Designing a minibinder for cysteine-rich with EGF-like domain 1

The target is cysteine-rich with EGF-like domain 1 from Paramuricea clavata, possibly a single domain of that protein. Its site is mostly helical, with many acidic side chains alongside aromatic and aliphatic ones.

Target sequence: MHLIFVFLVMLSTSLCAKEKCETCKDIVTKFKEGMERTSRHNFGGGNTDWEETRLGTWADSETRLIDIIEGLCSATECHSMVEEHEEDIENWWFKQKSNGVELETWLCIDTIQVCCPSGKFGRSCEECPGGAETPCSKHGKCKGNGTRTGTGECECDDGYTSKSCNECDEGFYQDKNNTSELNCLGKLK

Starting binder, 66 residues: MSEVVELFNSGSPEGRALLKEVKKMKGKEVRKAIREAKKTKDMKKRYQLKFAYQIVLIEERRLGLR

The two are predicted to dock like this:
Amino acid sequence: MHLIFVFLVMLSTSLCAKEKCETCKDIVTKFKEGMERTSRHNFGGGNTDWEETRLGTWADSETRLIDIIEGLCSATECHSMVEEHEEDIENWWFKQKSNGVELETWLCIDTIQVCCPSGKFGRSCEECPGGAETPCSKHGKCKGNGTRTGTGECECDDGYTSKSCNECDEGFYQDKNNTSELNCLGKLK
Amino acid sequence: MSEVVELFNSGSPEGRALLKEVKKMKGKEVRKAIREAKKTKDMKKRYQLKFAYQIVLIEERRLGLR
Repeated sequence: MHLIFVFLVMLSTSLCAKEKCETCKDIVTKFKEGMERTSRHNFGGGNTDWEETRLGTWADSETRLIDIIEGLCSATECHSMVEEHEEDIENWWFKQKSNGVELETWLCIDTIQVCCPSGKFGRSCEECPGGAETPCSKHGKCKGNGTRTGTGECECDDGYTSKSCNECDEGFYQDKNNTSELNCLGKLK
Repeated sequence: MSEVVELFNSGSPEGRALLKEVKKMKGKEVRKAIREAKKTKDMKKRYQLKFAYQIVLIEERRLGLR
């Protein structure tokens, strides 16, 4: 009974664990929703010129950041990641946001490194077949694109084949009117 | 709400004492105190801490400490 109980608890937590990249993206989404929610708020002392003069601008304030973070999480994974990385989120708020740096890129890709850039996949963020700028040569879907758990396998569009979807499948032929891009046409055309 | 503005605008002993206390605290400690005031529904204390924290942080930025 005791040994089975411990084993079941460990197995249950593993089966229910949310992928870290997904958790981080959810945090970014909820953070952006919190920014929208608080955009018309104020410091709460009567909304006077005194507050803006003494306390600074609400839009960039520590107080607004606190309000956003307090309402951010409902799940254990979210709470754990925010608690571990609150200082990284603060760095973004005060130092990166004004320079146009996107929160998802800063937090999830560059800083805590739980996601891959678009066009990359897997533990080492390898390029999708066809290159990171043109995953699957623009003629397929790179499986798990942007994640560290993805396989990078291309699912080619109809009429395309090869590991990078850069060849015409059996029964298709290249359109001679466009030599800058591969365009595979069906048998009758 | 006007009470929290008066606390810091009047130069009151209570306002000065709170600013001095917050200056000694780490940011995480101040944020924790603000969260606890929300949990206990002590809105007066919550606003006092939020205003004090914001004032201290602006001063620290002016001095290049943050």

All structures and binding effects described here are inferred by computation, not measured. Each trial mutates the incumbent, the best binder so far.

1. What does V5L+Y53L+Q54N+I58N do? Binder Val5 touches target Gly45 and Trp50, Tyr53 meets target Ile66, and Ile58 meets target Leu55. Binder Gln54 lies against target Phe43 and hydrogen-bonds to Leu55, Glu62 and Thr63. The result is a far better predicted binder and becomes the incumbent. Leu5 now contacts target Phe43 and Glu51, and Leu53 target Glu62. Asn54 keeps the hydrogen bonds to target Leu55 and Thr63, while Asn58 adds one to the target's Arg54 backbone. Short amides may suit this exposed backbone, but this trial alone cannot assign credit.

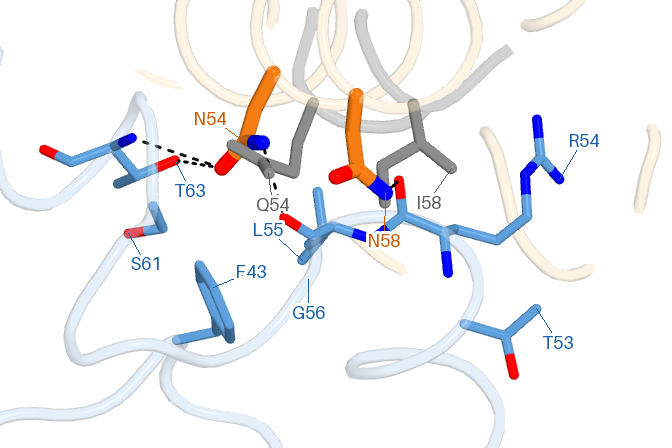
Q54N and I58N near target Phe43, Arg54, Leu55 and Thr63, with old side chains gray, new ones orange and target residues blue. These views use one predicted model apiece and draw its polar contacts as dashes; only those that persist from model to model count as bonds in the text.

2. How does R62K fare, given that binder Arg62 hydrogen-bonds to the backbone of target Thr53? Predicted binding is essentially unchanged, and the incumbent stays. Lysine makes the same bond, so either donor appears adequate.

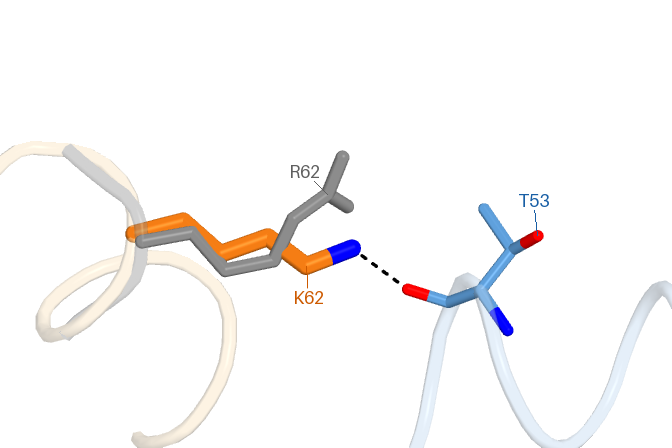
R62K beside target Thr53.

3. Binder Leu57, on helix 4, rests against target Glu62. What follows from L57V? Computed binding goes up, and Val57 is carried forward. Valine keeps that contact and adds target Phe94, while binder Lys28 gains a salt bridge to target Glu87. The smaller side chain may let the binder settle more favorably, despite salt bridges lost elsewhere.

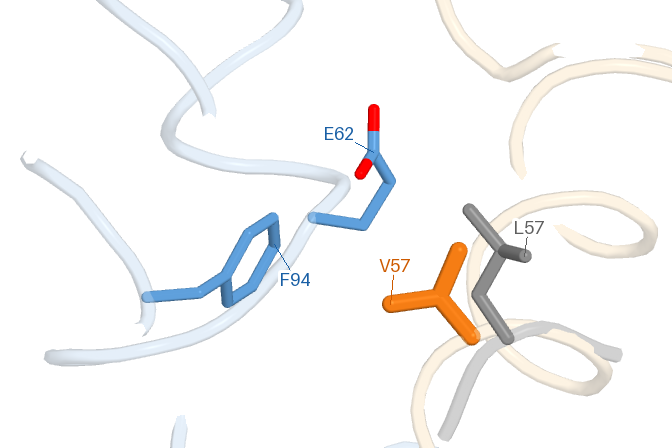
L57V with target Glu62 and Phe94.

4. What happens when R46Y replaces a binder arginine that pairs with target Glu70? The predicted effect is about neutral, so Arg46 remains. Tyrosine touches and hydrogen-bonds to the same glutamate, which plausibly compensates for the salt bridge.

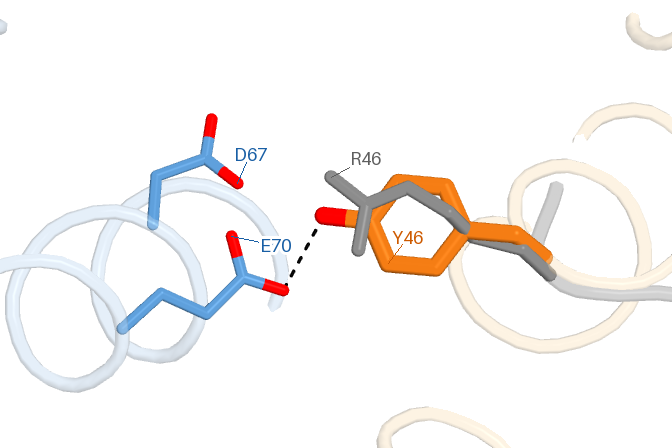
R46Y near target Asp67 and Glu70.

5. Binder Leu19, on helix 2, only grazes target Arg54. What does L19Y do? It is expected to reduce affinity greatly and is dropped. Tyrosine finds no lasting target contact, and binder Lys28 loses its salt bridge to target Glu87. Local contacts do not explain the drop, though the ring might disturb the binder's own packing.

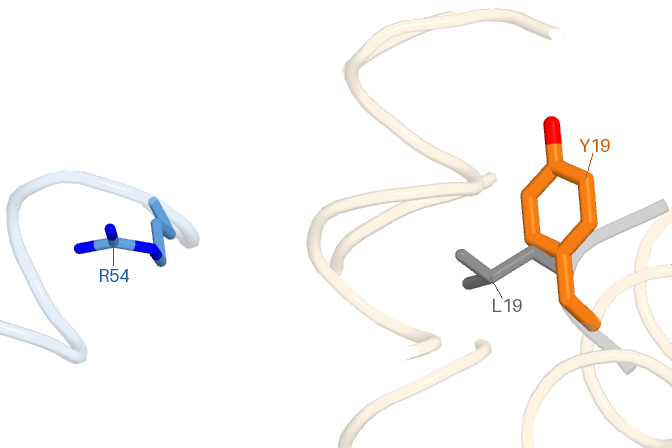
L19Y near target Arg54.

6. What comes of K39A, at a helix 3 position with no persistent target contact? Computed binding holds about level, and the incumbent stands. Alanine also stays clear of the target, suggesting that this lysine contributes little to the interface.

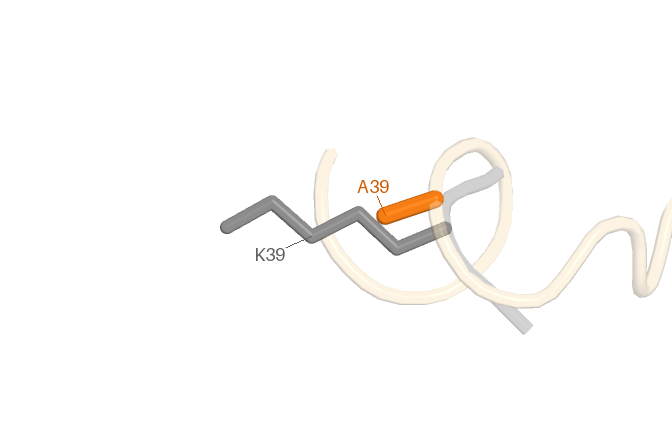
K39A, with no target residue close enough to draw.

7. Binder Lys50 lies against target Ile66 and forms a salt bridge with target Asp67. How does K50E turn out? Predicted binding is sharply reduced, and Lys50 is kept. Glutamate only brushes target Thr63 and Ile66, and binder Arg46 loses its bridge to target Glu70. The likely cause is repulsion where there had been attraction.

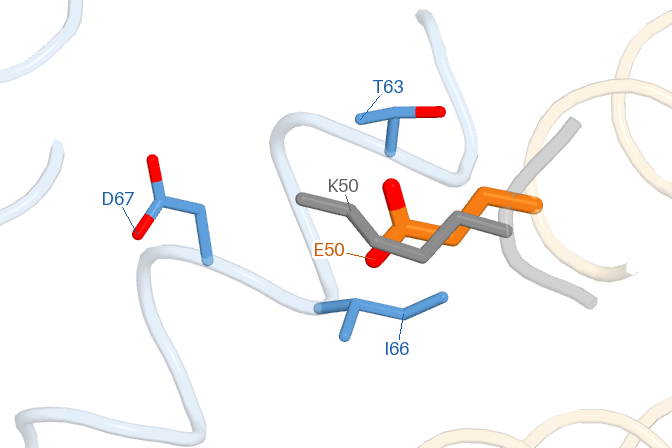
K50E with target Thr63, Ile66 and Asp67.

8. What is the effect of R31V, where the helix 3 arginine bridges target Glu62, Glu86 and Glu90 and touches Ile66? The variant is a far poorer predicted binder and is discarded. No reliable bound arrangement emerges, so its contacts are unknown. A short, uncharged valine presumably cannot satisfy this acidic cluster.

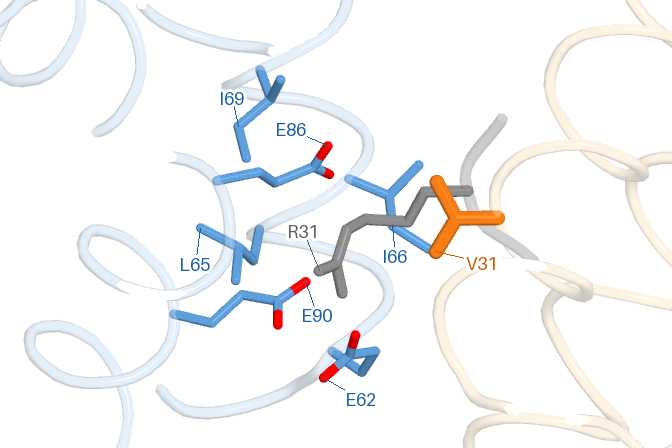
R31V among target Glu62, Ile66, Glu86 and Glu90.

9. One helical turn along, binder Arg35 touches target Glu70 and pairs with target Glu86. What does R35L bring? The predicted effect is negative, and Arg35 stays. Leucine makes no stable target contact, probably because it lacks both the reach and the charge to engage these glutamates.

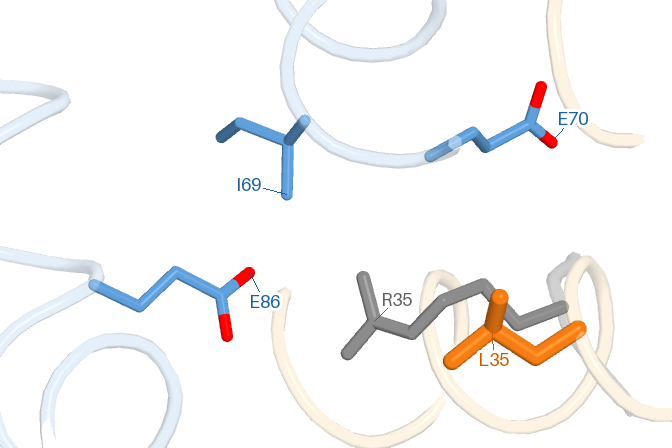
R35L near target Ile69, Glu70 and Glu86.

10. How does N9W fare, when binder Asn9 both touches and hydrogen-bonds to target Trp50? Expected affinity is about the same, leaving the incumbent in place. The new tryptophan lies against Trp50 without the hydrogen bond, and its broader surface may make up the difference.

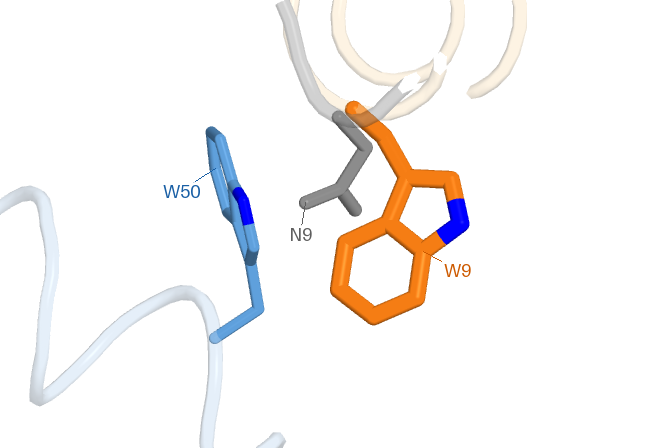
N9W beside target Trp50.

11. Binder Arg61 leans on target Phe94. What results from R61W? Computed binding goes down, and the mutation is set aside. Tryptophan still meets Phe94, so that contact does not explain the decline. Binder Lys28 loses target Glu86 and Glu87, which may reflect a shift caused by the rigid ring.

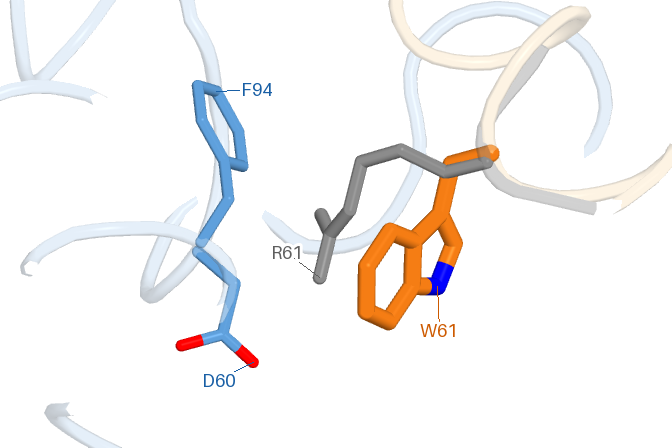
R61W with target Asp60 and Phe94.

12. What if N54Q restores the starting glutamine? In the incumbent, Asn54 hydrogen-bonds to the backbones of target Leu55, Glu62 and Thr63, and to the Thr63 side chain. Predicted binding is greatly reduced, so Asn54 stays. Glutamine reaches target Phe43 but loses the Glu62 backbone bond, while binder Arg31 and Val57 lose their respective links to target Glu62 and Phe94. The extra methylene seems to spoil a close fit, and this reversal singles out Q54N as a valuable part of trial 1.

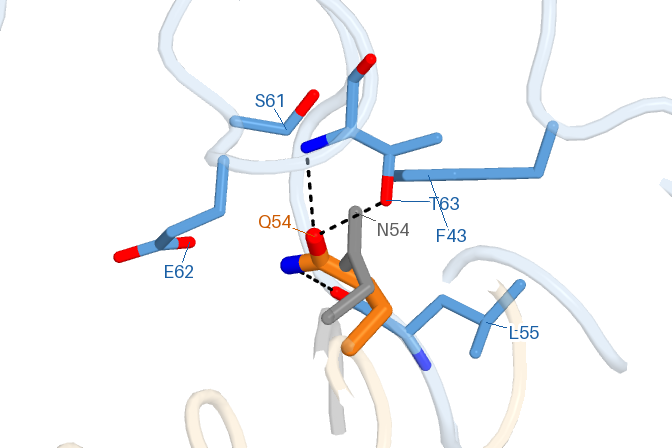
N54Q among target Phe43, Leu55, Glu62 and Thr63.

13. Binder Leu53 sits against target Glu62. What does the reversal L53Y do? The predicted effect is strongly negative, and Leu53 is retained. Tyrosine still touches Glu62, although binder Lys28 loses target Glu86 and Glu87. The result supports a role for Y53L in trial 1. Crowding by the ring is possible, but the contacts do not establish it.

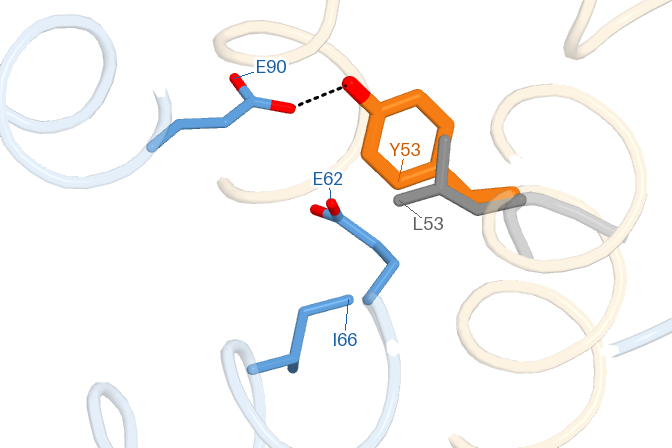
L53Y near target Glu62, Ile66 and Glu90.

14. What follows from L19E+R31K+K38G+R61M? Binder Leu19 skims target Arg54, Arg31 bridges the target's acidic cluster, Lys38 pairs with target Glu70, and Arg61 touches target Phe94. Computed binding falls steeply, and none of these mutations is kept. The complex cannot be modelled with confidence. Less positive charge and a helix loosened by glycine are plausible causes, but the trial cannot say whether lysine alone would serve at position 31.

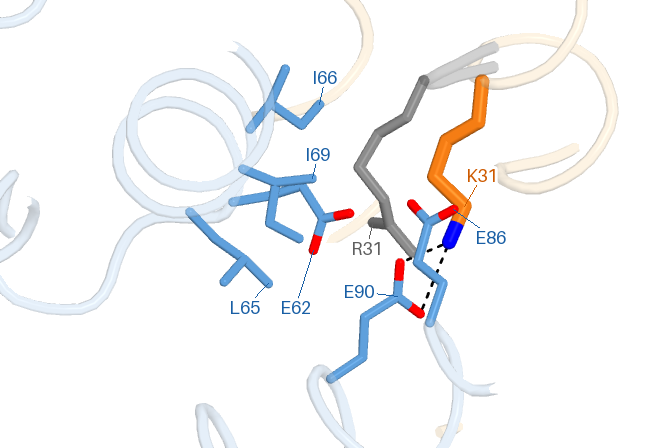
R31K among target Glu62, Ile66, Glu86 and Glu90.

15. How does helix 4 respond to L53F+V57I+N58H+R62D? Binder Leu53 and Val57 touch target Glu62, Val57 also meets target Phe94, and Asn58 and Arg62 bond to the backbones of target Arg54 and Thr53, respectively. This is a poorer predicted binder, and the incumbent holds. Phe53 adds target Ile66, Ile57 keeps valine's partners, His58 moves its backbone bond to target Thr53, and Asp62 disengages. Added bulk or negative charge may be responsible, though no mutation is isolated.

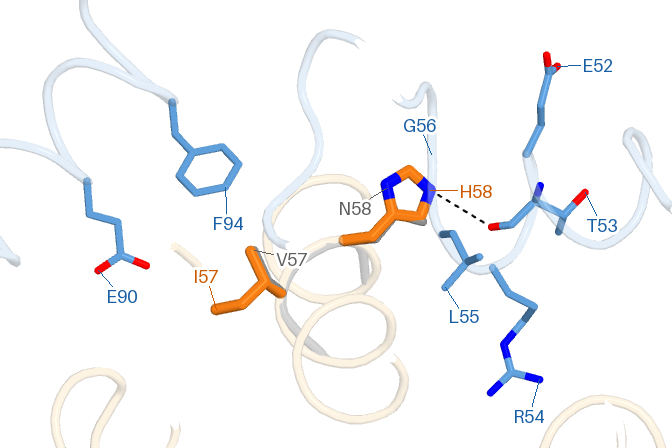
N58H and V57I near target Thr53, Arg54, Leu55, Gly56 and Phe94.

16. What does R35I do in place of the binder arginine that engages target Glu70 and Glu86? It is expected to reduce affinity greatly and is not adopted. Like leucine, isoleucine has no lasting target contact, which again points to the lost salt bridge. Its branching near the backbone suits helices less well and may explain the larger penalty.

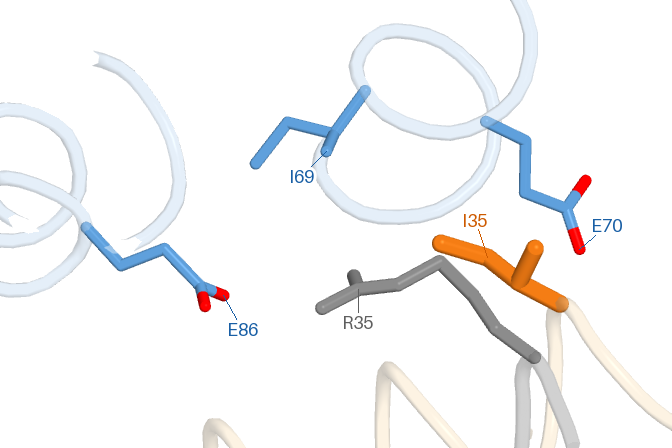
R35I near target Ile69, Glu70 and Glu86.

The best design overall comes from trial 3 and carries V5L+Y53L+Q54N+L57V+I58N. It is a far better predicted binder than the start, with a confidently modelled interface.

Final sequence: MSEVLELFNSGSPEGRALLKEVKKMKGKEVRKAIREAKKTKDMKKRYQLKFALNIVVNEERRLGLR

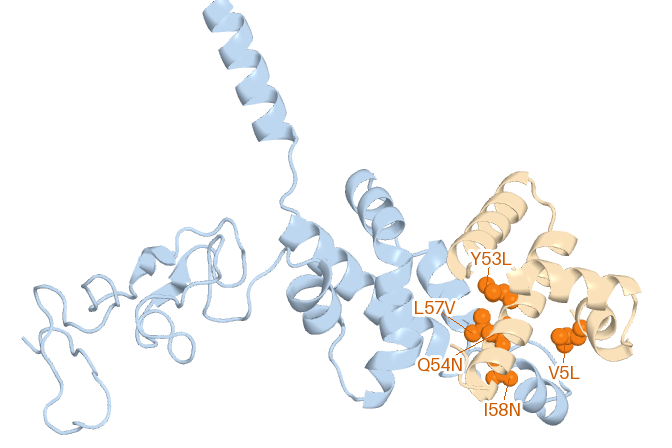
The final complex, with the target pale blue, the binder pale orange and side chains that differ from the start as orange spheres.

The predictions favor long, positively charged side chains facing the target's acids. Binder Arg31 serves target Glu62, Glu86 and Glu90, Arg35 serves target Glu86, and Lys50 serves target Asp67. Aliphatic replacements at 31 or 35 and charge reversal at 50 all lower predicted binding.

Along binder helix 4, they favor compact residues: asparagine at 54 to hydrogen-bond with the target backbone, leucine at 53 against target Glu62, and valine at 57 against target Glu62 and Phe94. Binder Asn58 and Leu5 also touch the target, though neither is tested alone. The binder tolerates Trp9, Ala39, Tyr46 and Lys62 individually, without predicted gain. The predictions argue against lengthening the amide at 54 and against the large aromatic residues tried at 19, 53 and 61.